# Nanobody recognition of an Mrr-like N-terminal domain

The target is a bacterial restriction system protein Mrr-like N-terminal domain-containing protein.

Target sequence: MTRYDLPDILYKAIKDMGGQTNIIDVCKYVWEKYKTDLQHSGDLFYSWQYDIRWAATELRKSGRMKAAEISPRGIWEIV

Starting nanobody, numbered sequentially: QVQLVESGGGLVQPRGSLRLSCAASGFTDYILIMSWYRQAPGKEREMVSTIMIIPKVTNYSDSVKGRFTISRDNAKNTVYLHMNSLKPEDTAVYYCNAVDEDEDPWGQGTQVTVSS

In silico complex, binder last:
């Protein structure tokens, strides 16, 4: 797994949680579902939560996730 | 807006010990990672230790592994760096860093000086 897998993983995580959630619950979901893959991904094991923020930026650029200023503080929402 | 305040720095003799503290305040509900960095005169700021909260994972630079321990008090949003077997090479300003959903705030730093 690489950082470039994370945008689609993030999108699906938010969708599975009803289309909106907070970053803590996203990280719990991603860990529970992908922990074996993360444990075998080298440096990504230590950086993936930084990379999840980058993934949110990528989803916003592509119009798949709402802009930060539209969503409440700490809440991530898909379009 | 998370504010970070470091404390516990000082002057210590070689092979001595110190405990640094970093207290986070403000809107702390979404902190994912807390870290210690250091910067010696004329050098770049370097990672010393990190603690990821979910899952709970610690990491250390090779230069401090086995001598330093990072820990976190969840109830107080406080992170500690327990520094043992200190060397003159550990002399630096130590900075706390936090990572939340969109910001990477830094503390102002605390000086650690290990006498030669």
């Amino acid at each position: 797994m690489t950082r470039y897998d994370l945008p689609d993983i993030l999108y699906k995580a938010i969708k599975d949680m009803g289309g909106q959630t907070n970053i803590i619950d996203v990280c719990k979901y991603v860990w529970e579902k992908y922990k074996t893959d993360l444990q075998h991904s080298g440096d990504l094991f230590y950086s993936w939560q930084y990379d999840i923020r980058w993934a949110a930026t990528e989803l916003r650029k592509s119009g798949r996730m709402k802009a930060a200023e539209i969503s409440p503080r700490g809440i991530w929402e898909i379009v | 807006q998370v504010q970070l305040v470091e404390s516990g720095g000082g002057l210590v003799q070689p092979r001595g010990s110190l405990r640094l503290s970093c207290a986070a305040s403000g809107f702390t509900d979404y902190i994912l990672i807390m870290s210690w960095y250091r910067q010696a005169p004329g050098k770049e700021r370097e990672m010393v230790s990190t603690i990821m909260i979910i899952p709970k994972v610690t990491n250390y630079s090779d230069s401090v592994k086995g001598r330093f321990t990072i820990s976190r008090d969840n109830a107080k949003n406080t992170v500690y760096l327990h520094m043992n077997s200190l060397k003159p090479e550990d002399t630096a300003v130590y900075y706390c860093n936090a990572v939340d959903e969109d910001e990477d705030p830094w503390g102002q730093g605390t000086q650690v000086t290990v006498s030669s």

All structures and binding changes described here are computational predictions, not laboratory measurements.

## Contacts around target Tyr50 and Arg73

The first step is F27V+V57P. In the binder, Phe27 of CDR1 rests against target Arg73, and Val57 of CDR2 against target Phe45 and Tyr46. Against the starting design, the pair is predicted to leave binding about unchanged, so the start remains the baseline. Val27 makes no lasting contact, Pro57 keeps both aromatic partners, and the pose shifts. New contacts from binder Leu32 and Ile53 may offset the losses.

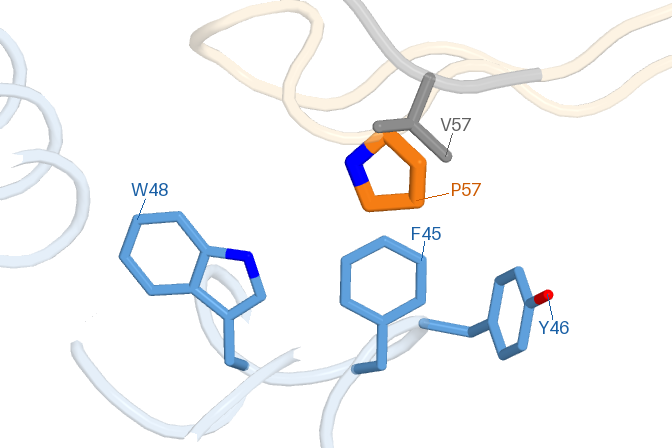
V57P beside target Phe45, Tyr46 and Trp48, with the old side chain in gray, the new one in orange and target residues in blue. These views use one predicted model apiece and draw its polar contacts as dashes; the description keeps to bonds found in a majority of the models.

Step 2, S35Y+V99W, replaces CDR1 Ser35, which grazes target Tyr50, and CDR3 Val99, which lies against target Tyr50 and Arg53. The variant is expected to fall far short of the baseline and is set aside. No reliable complex emerges, perhaps because two large rings cannot fit beside Tyr50.

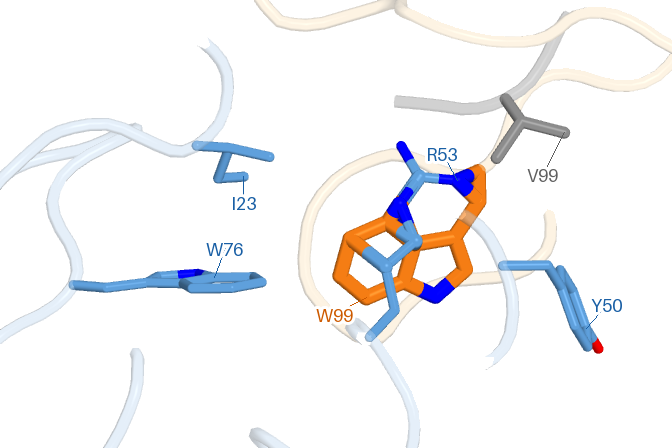
V99W with target Ile23, Tyr50, Arg53 and Trp76.

Step 3 is I33V+D100E. Binder Ile33 contacts target Tyr50, while Asp100 forms a backbone hydrogen bond to target Arg53 and a salt bridge with Arg73. After these mutations the binder is predicted to bind more loosely, and the baseline stands. Val33 still reaches Tyr50 and Glu100 keeps the backbone bond, but the salt bridge disappears. That loss, or the smaller surface of valine, could account for the decline.

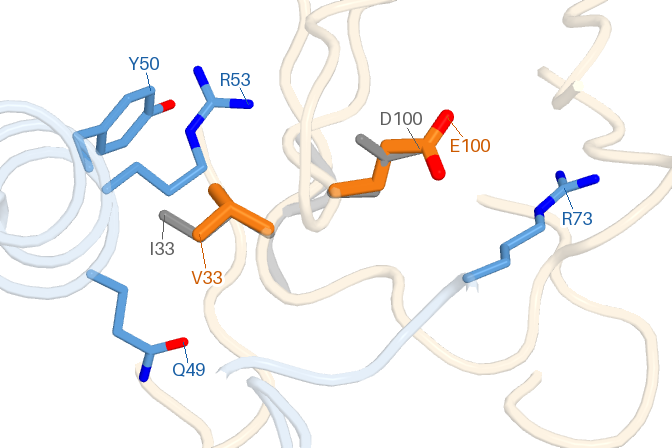
D100E and I33V with target Gln49, Tyr50, Arg53 and Arg73.

## The aromatic patch and the acidic CDR3

Step 4, P55G+V57I, alters CDR2 where Pro55 meets target Trp31 and Val57 meets target Phe45 and Tyr46. Relative to the baseline, it is computed to favor complex formation, and both mutations are carried forward. Gly55 only brushes Trp31, but Ile57 now spans all three rings, and binder Ile54 gains target Cys27. The longer side chain plausibly fills this aromatic patch better, while glycine may let the loop settle. Their contributions cannot be separated.

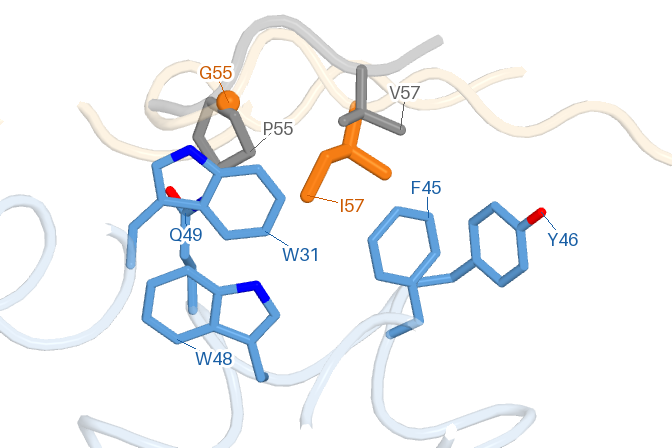
V57I and P55G with target Trp31, Phe45 and Tyr46.

Step 5 combines G55L+E101T. Binder Gly55 is at the edge of target Trp31, and CDR3 Glu101 lies against target Ile23 and Trp76. Together the mutations give a severely compromised predicted affinity and are dropped. The model cannot place the binder with confidence. Leucine may obstruct the CDR2 turn, or threonine may be too short to replace glutamate.

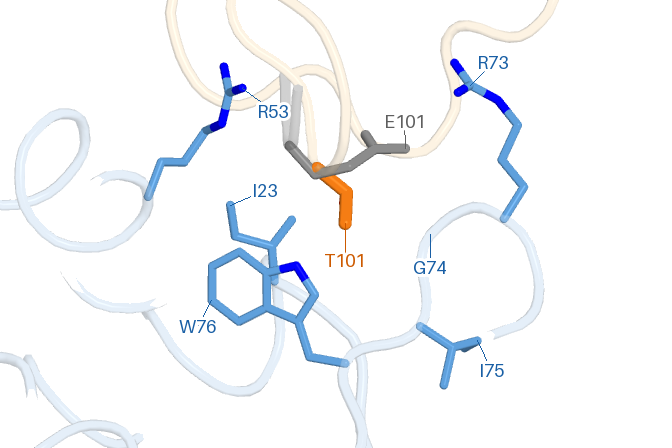
E101T with target Ile23, Arg73, Gly74 and Trp76.

In step 6, I33L+I57M, the outgoing binder residues are Ile33, against target Gln49 and Tyr50, and Ile57, on the aromatic patch. The variant is predicted to rank far below the baseline and is not kept. Leu33 hardly reaches Tyr50, and Met57 keeps Trp31 and Phe45 but loses Tyr46. Both mutations preserve hydrophobicity, which suggests that side-chain shape matters at one or both sites.

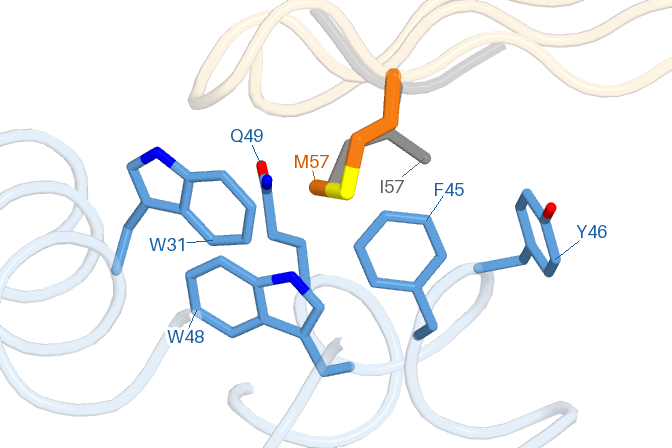
I57M with target Trp31, Phe45 and Tyr46.

Step 7, D29N+D104Y, removes two binder acids: CDR1 Asp29, which skims target Ile24, and CDR3 Asp104, which forms a salt bridge with target Arg53. It is predicted to yield a poorer binder than the baseline and is rejected. Asn29 behaves much like aspartate, whereas Tyr104 makes only slight contact with Arg53. The missing charge pair is the likeliest cause.

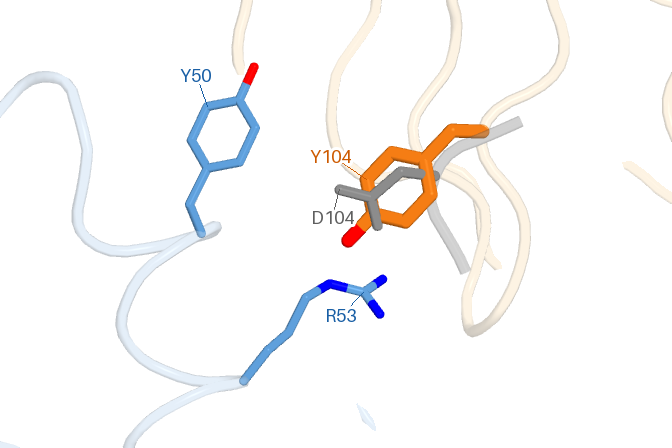
D104Y with target Tyr50 and Arg53.

## CDR2 along target Trp31 and Gln49

Step 8 is F27Y+M52T. Binder Phe27 adjoins target Arg73, and CDR2 Met52 lies along target Tyr46, Ser47 and Gln49. Given these mutations, binding is expected to fall short of the baseline, which is retained. Tyr27 preserves its contact. Thr52 hydrogen-bonds to Gln49 but leaves Tyr46 and Ser47, so it may be too short for this site.

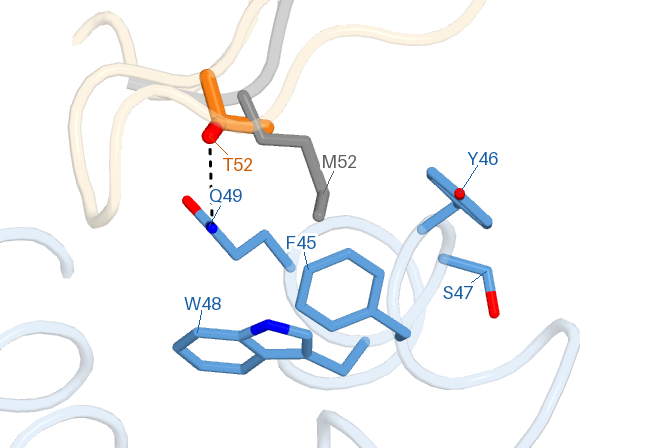
M52T with target Tyr46, Ser47 and Gln49.

Step 9, Y30W+G55P+I57T, changes CDR1 Tyr30, which covers target Asn22, Ile23 and Gly74, along with binder Gly55 and Ile57 at the aromatic patch. The resulting nanobody is predicted to bind far more loosely and is discarded. No dependable pose is found. Proline was already accommodated at position 55 in the starting design, so the bulk of Trp30 or the polarity of Thr57 seems more suspect.

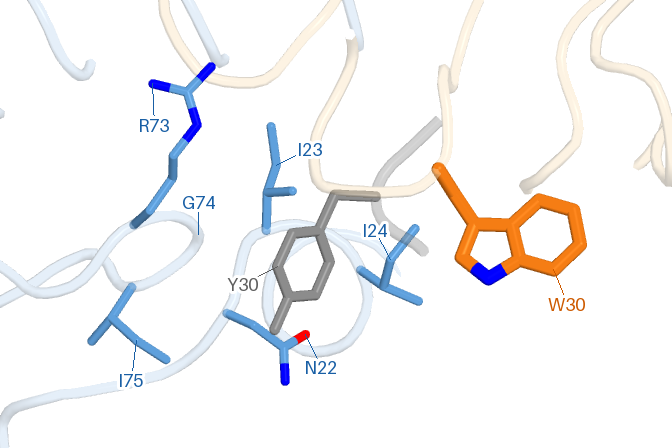
Y30W with target Asn22, Ile23 and Gly74.

Step 10 is I54V+I57V. Binder Ile54 contacts target Cys27, Lys28, Trp31 and Gln49, and also makes a backbone hydrogen bond to Gln49. Ile57 sits nearby on the aromatic patch. As modelled, the pair disfavors complex formation, leaving the baseline in place. Val54 keeps the hydrogen bond but loses its packing against Gln49, and Val57 retains all three rings. Shortening both side chains may leave the patch less snugly filled.

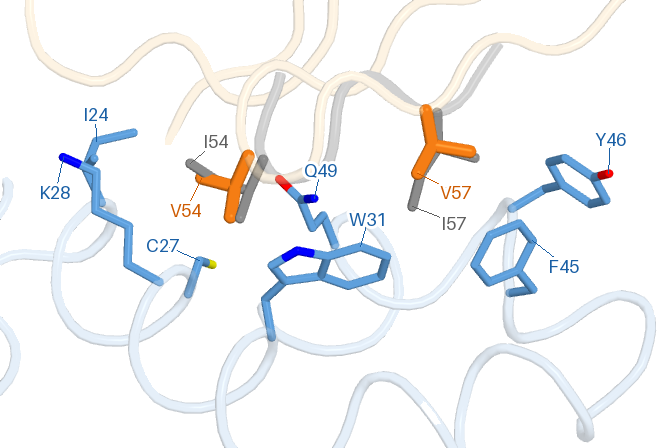
I54V and I57V with target Cys27, Lys28, Trp31, Phe45, Tyr46 and Gln49.

Step 11, I57R+N59A, replaces binder Ile57 and Asn59, the CDR2 residues that share target Tyr46. Predicted affinity is heavily compromised, and neither mutation is kept. The complex cannot be modelled reliably. A long, charged arginine probably suits the hydrophobic patch poorly, although the truncation of Asn59 may also contribute.

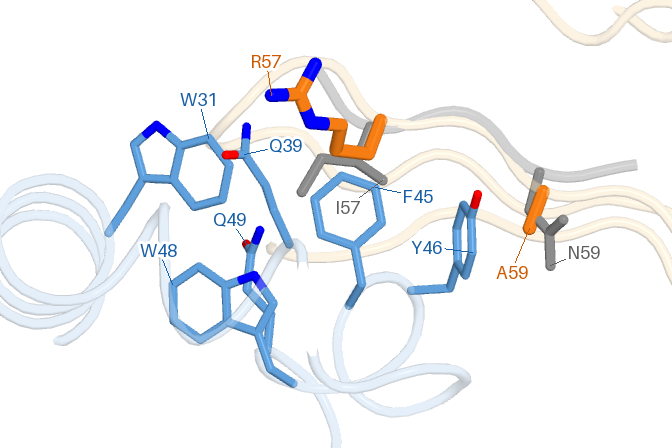
I57R and N59A with target Trp31, Phe45 and Tyr46.

Step 12, M52Q+G55A, concerns binder Met52, along target Tyr46, Ser47 and Gln49, and Gly55, beside target Trp31. With it, the binder is expected to rank far below the baseline, which stays. Gln52 hydrogen-bonds to Gln49 and to the backbone of target Phe45. Ala55 presses against Trp31, while binder Ile54 loses that ring. The added methyl group may displace the loop, but this step alone cannot assign the cause.

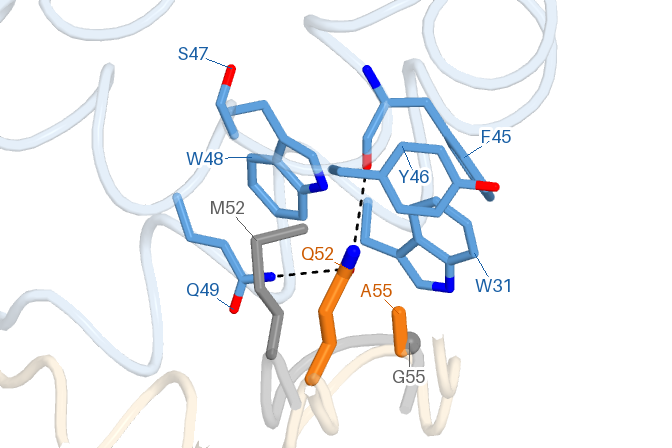
M52Q and G55A with target Trp31, Phe45, Tyr46 and Gln49.

## Target Arg53 and the preceding helical turns

Step 13 is V99A+E101R in CDR3, where Val99 contacts target Tyr50 and Arg53, and Glu101 contacts target Ile23 and Trp76. It is predicted to weaken binding and is not adopted. Ala99 scarcely reaches either partner. Arg101 hydrogen-bonds to the backbone of target Pro72 and Ile75 but brings a positive charge close to target Arg60. Repulsion and lost packing may outweigh the new bonds.

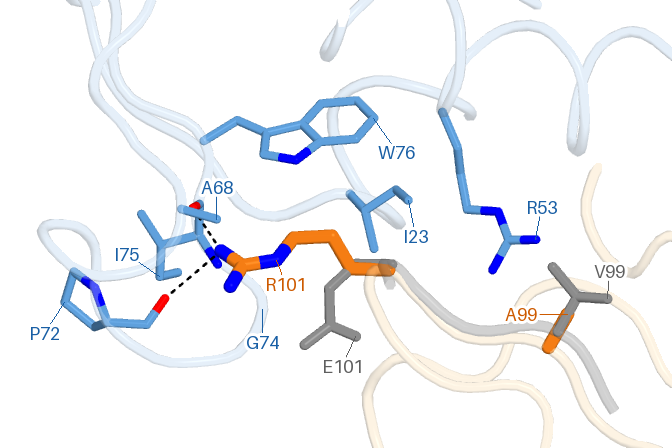
E101R and V99A with target Ile23, Arg53, Pro72, Ile75 and Trp76.

Step 14, L32F+D104T, replaces CDR1 Leu32, which lies against target Ile23, Ile24 and Cys27, and binder Asp104, the partner of target Arg53. The variant is expected to bind far less well than the baseline and is abandoned. Phe32 keeps Ile23 but trades the other two for Gln49 and Arg53, and Thr104 provides no salt bridge. As in step 7, the lost charge pair is a plausible cause, perhaps compounded by the larger ring.

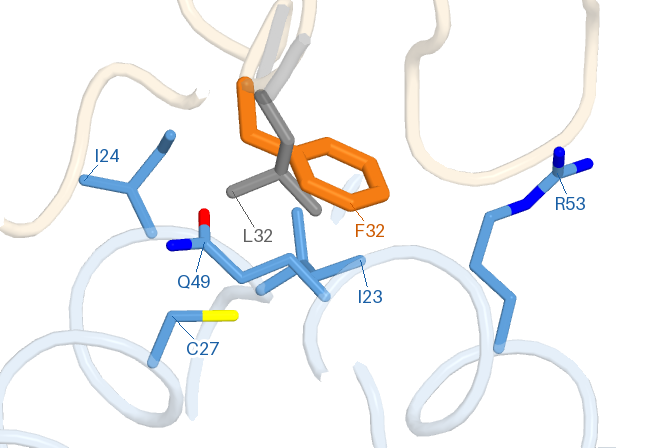
L32F with target Ile23, Ile24, Cys27, Gln49 and Arg53.

Step 15 is I33L+M52Q. Binder Ile33 touches target Gln49 and Tyr50, and Met52 touches target Tyr46, Ser47 and Gln49. After these mutations the binder is predicted to bind more tightly, and it becomes the baseline. Leu33 rests on Tyr50. Gln52 keeps the packing of methionine and adds hydrogen bonds to the target backbone at Phe45, Tyr46, Trp48 and Gln49, while binder Ile53 gains a backbone bond to Gln49. An amide of this length appears well matched to these main-chain groups. Both mutations occurred earlier in much poorer predicted binders, which points to their partners there, I57M and G55A, or to a strong dependence on context.

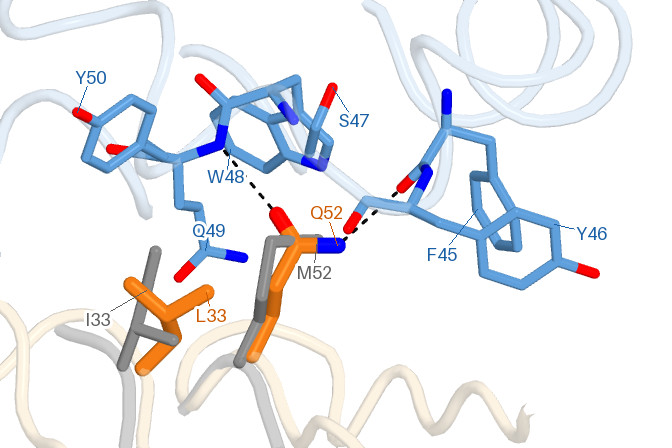
M52Q and I33L with target Phe45 through Tyr50.

Step 16 combines N59V+D102W+D104Y. Binder Asn59 contacts target Tyr46, while in CDR3 Asp102 grazes target Arg53 and Asp104 pairs with it. The combination is computed to strongly disfavor complex formation and is dropped. Val59 keeps Tyr46, Trp102 reaches target Ala68, and Tyr104 packs against and hydrogen-bonds to target Tyr50 and Arg53. However, the salt bridge from position 104 is gone, as is one between binder Glu101 and target Arg73. Aromatic contacts apparently do not compensate for lost charge on this basic surface.

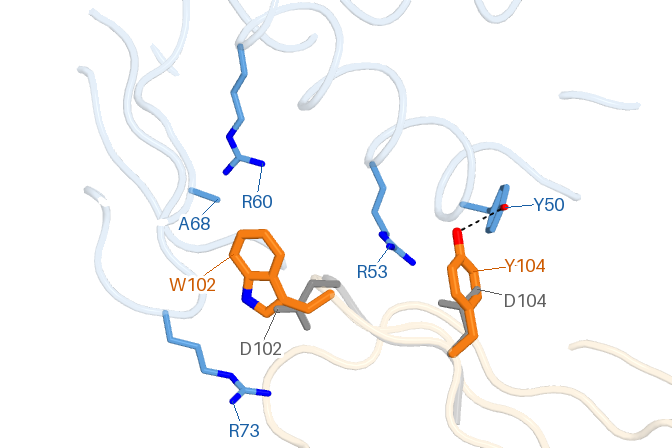
D104Y and D102W with target Tyr50, Arg53, Ala68 and Arg73.

## The tip of CDR2 and the target's Gly74 loop

Step 17 is I54V+K56D. Binder Ile54 contacts target Cys27, Lys28, Trp31 and Gln49, whereas Lys56 has no persistent partner. Predicted affinity is roughly conserved, and the baseline is unchanged. Val54 keeps these contacts and the backbone bond to Gln49, and Asp56 also stays clear of the target. Valine thus seems adequate at position 54, which suggests that I57V was the costlier mutation in step 10.

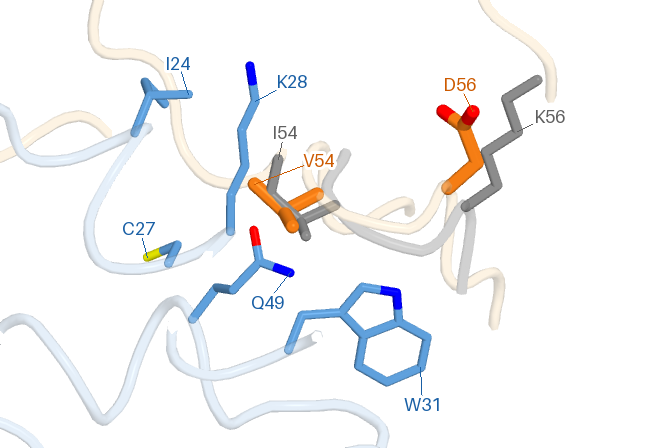
I54V and K56D with target Cys27, Lys28, Trp31 and Gln49.

Step 18 is I53T+I54V+D100V. Binder Ile53 and Ile54 make backbone hydrogen bonds to target Gln49, with Ile54 also packing near Trp31, and Asp100 makes one to target Arg53. The variant is predicted to rank above the baseline as a binder, and all three mutations are kept. The new residues preserve these contacts, so the visible changes lie elsewhere. Binder Tyr30 gains target Ile24, and Glu101 exchanges its Arg73 salt bridge for hydrogen bonds to target Trp76 and the Gly74 backbone. A better-seated CDR3 may be responsible, but no single mutation can be credited.

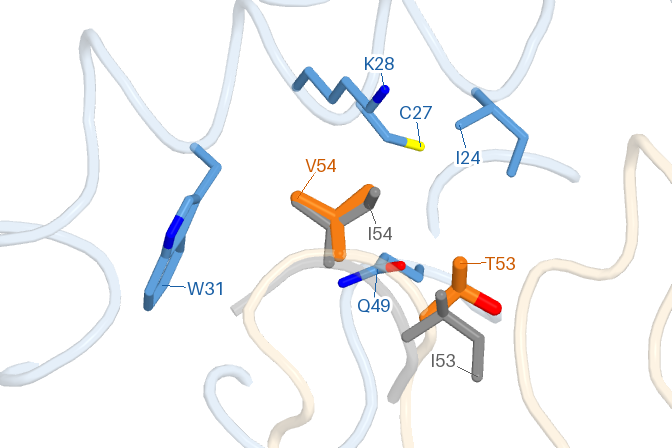
I54V and I53T with target Cys27, Lys28, Trp31 and Gln49.

## The complete interface

The best design is that of step 18, which carries I33L+M52Q+I53T+I54V+P55G+V57I+D100V. Its interface is modelled with confidence, and it is predicted to bind far better than the starting nanobody.

Final sequence: QVQLVESGGGLVQPRGSLRLSCAASGFTDYILLMSWYRQAPGKEREMVSTIQTVGKITNYSDSVKGRFTISRDNAKNTVYLHMNSLKPEDTAVYYCNAVVEDEDPWGQGTQVTVSS

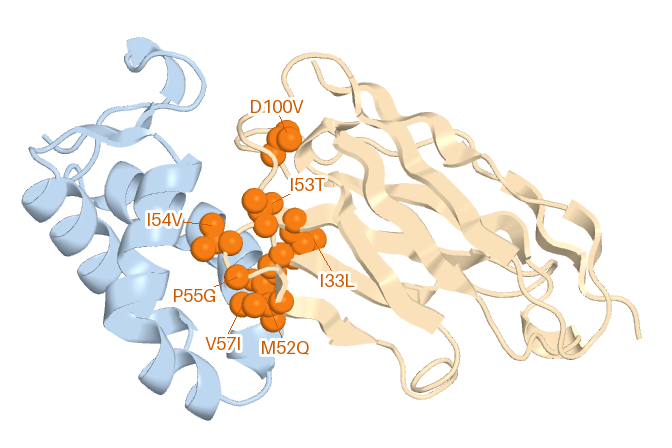
The final complex, with the target in pale blue, the binder in pale orange and side chains that differ from the start as orange spheres.

The predictions favor a CDR2 that combines hydrophobic fit with main-chain hydrogen bonding. Isoleucine is preferred at binder position 57, across target Trp31, Phe45 and Tyr46, with valine or isoleucine at 54 and glycine at 55. Glutamine at 52 engages the target backbone between Phe45 and Gln49, and Asn59 adjoins Tyr46. In CDR1, Tyr30 covers target Asn22, Ile24 and Gly74, while the leucines at 32 and 33 meet target Ile23 and Tyr50, respectively.

In CDR3, the predictions favor a mid-sized hydrophobic residue such as Val99 against target Tyr50 and Arg53, together with well-placed acids. Asp104 pairs with target Arg53, and Glu101 pairs with Arg60 in the final model. Position 100 bonds through its backbone and need not be charged.

The changes to avoid are inferred from combined mutations. They include removing the acid at binder position 101 or 104, introducing bulkier rings at 30, 32, 35 or 99, replacing Gly55 with alanine or leucine, and placing a polar, charged or long flexible side chain at 57.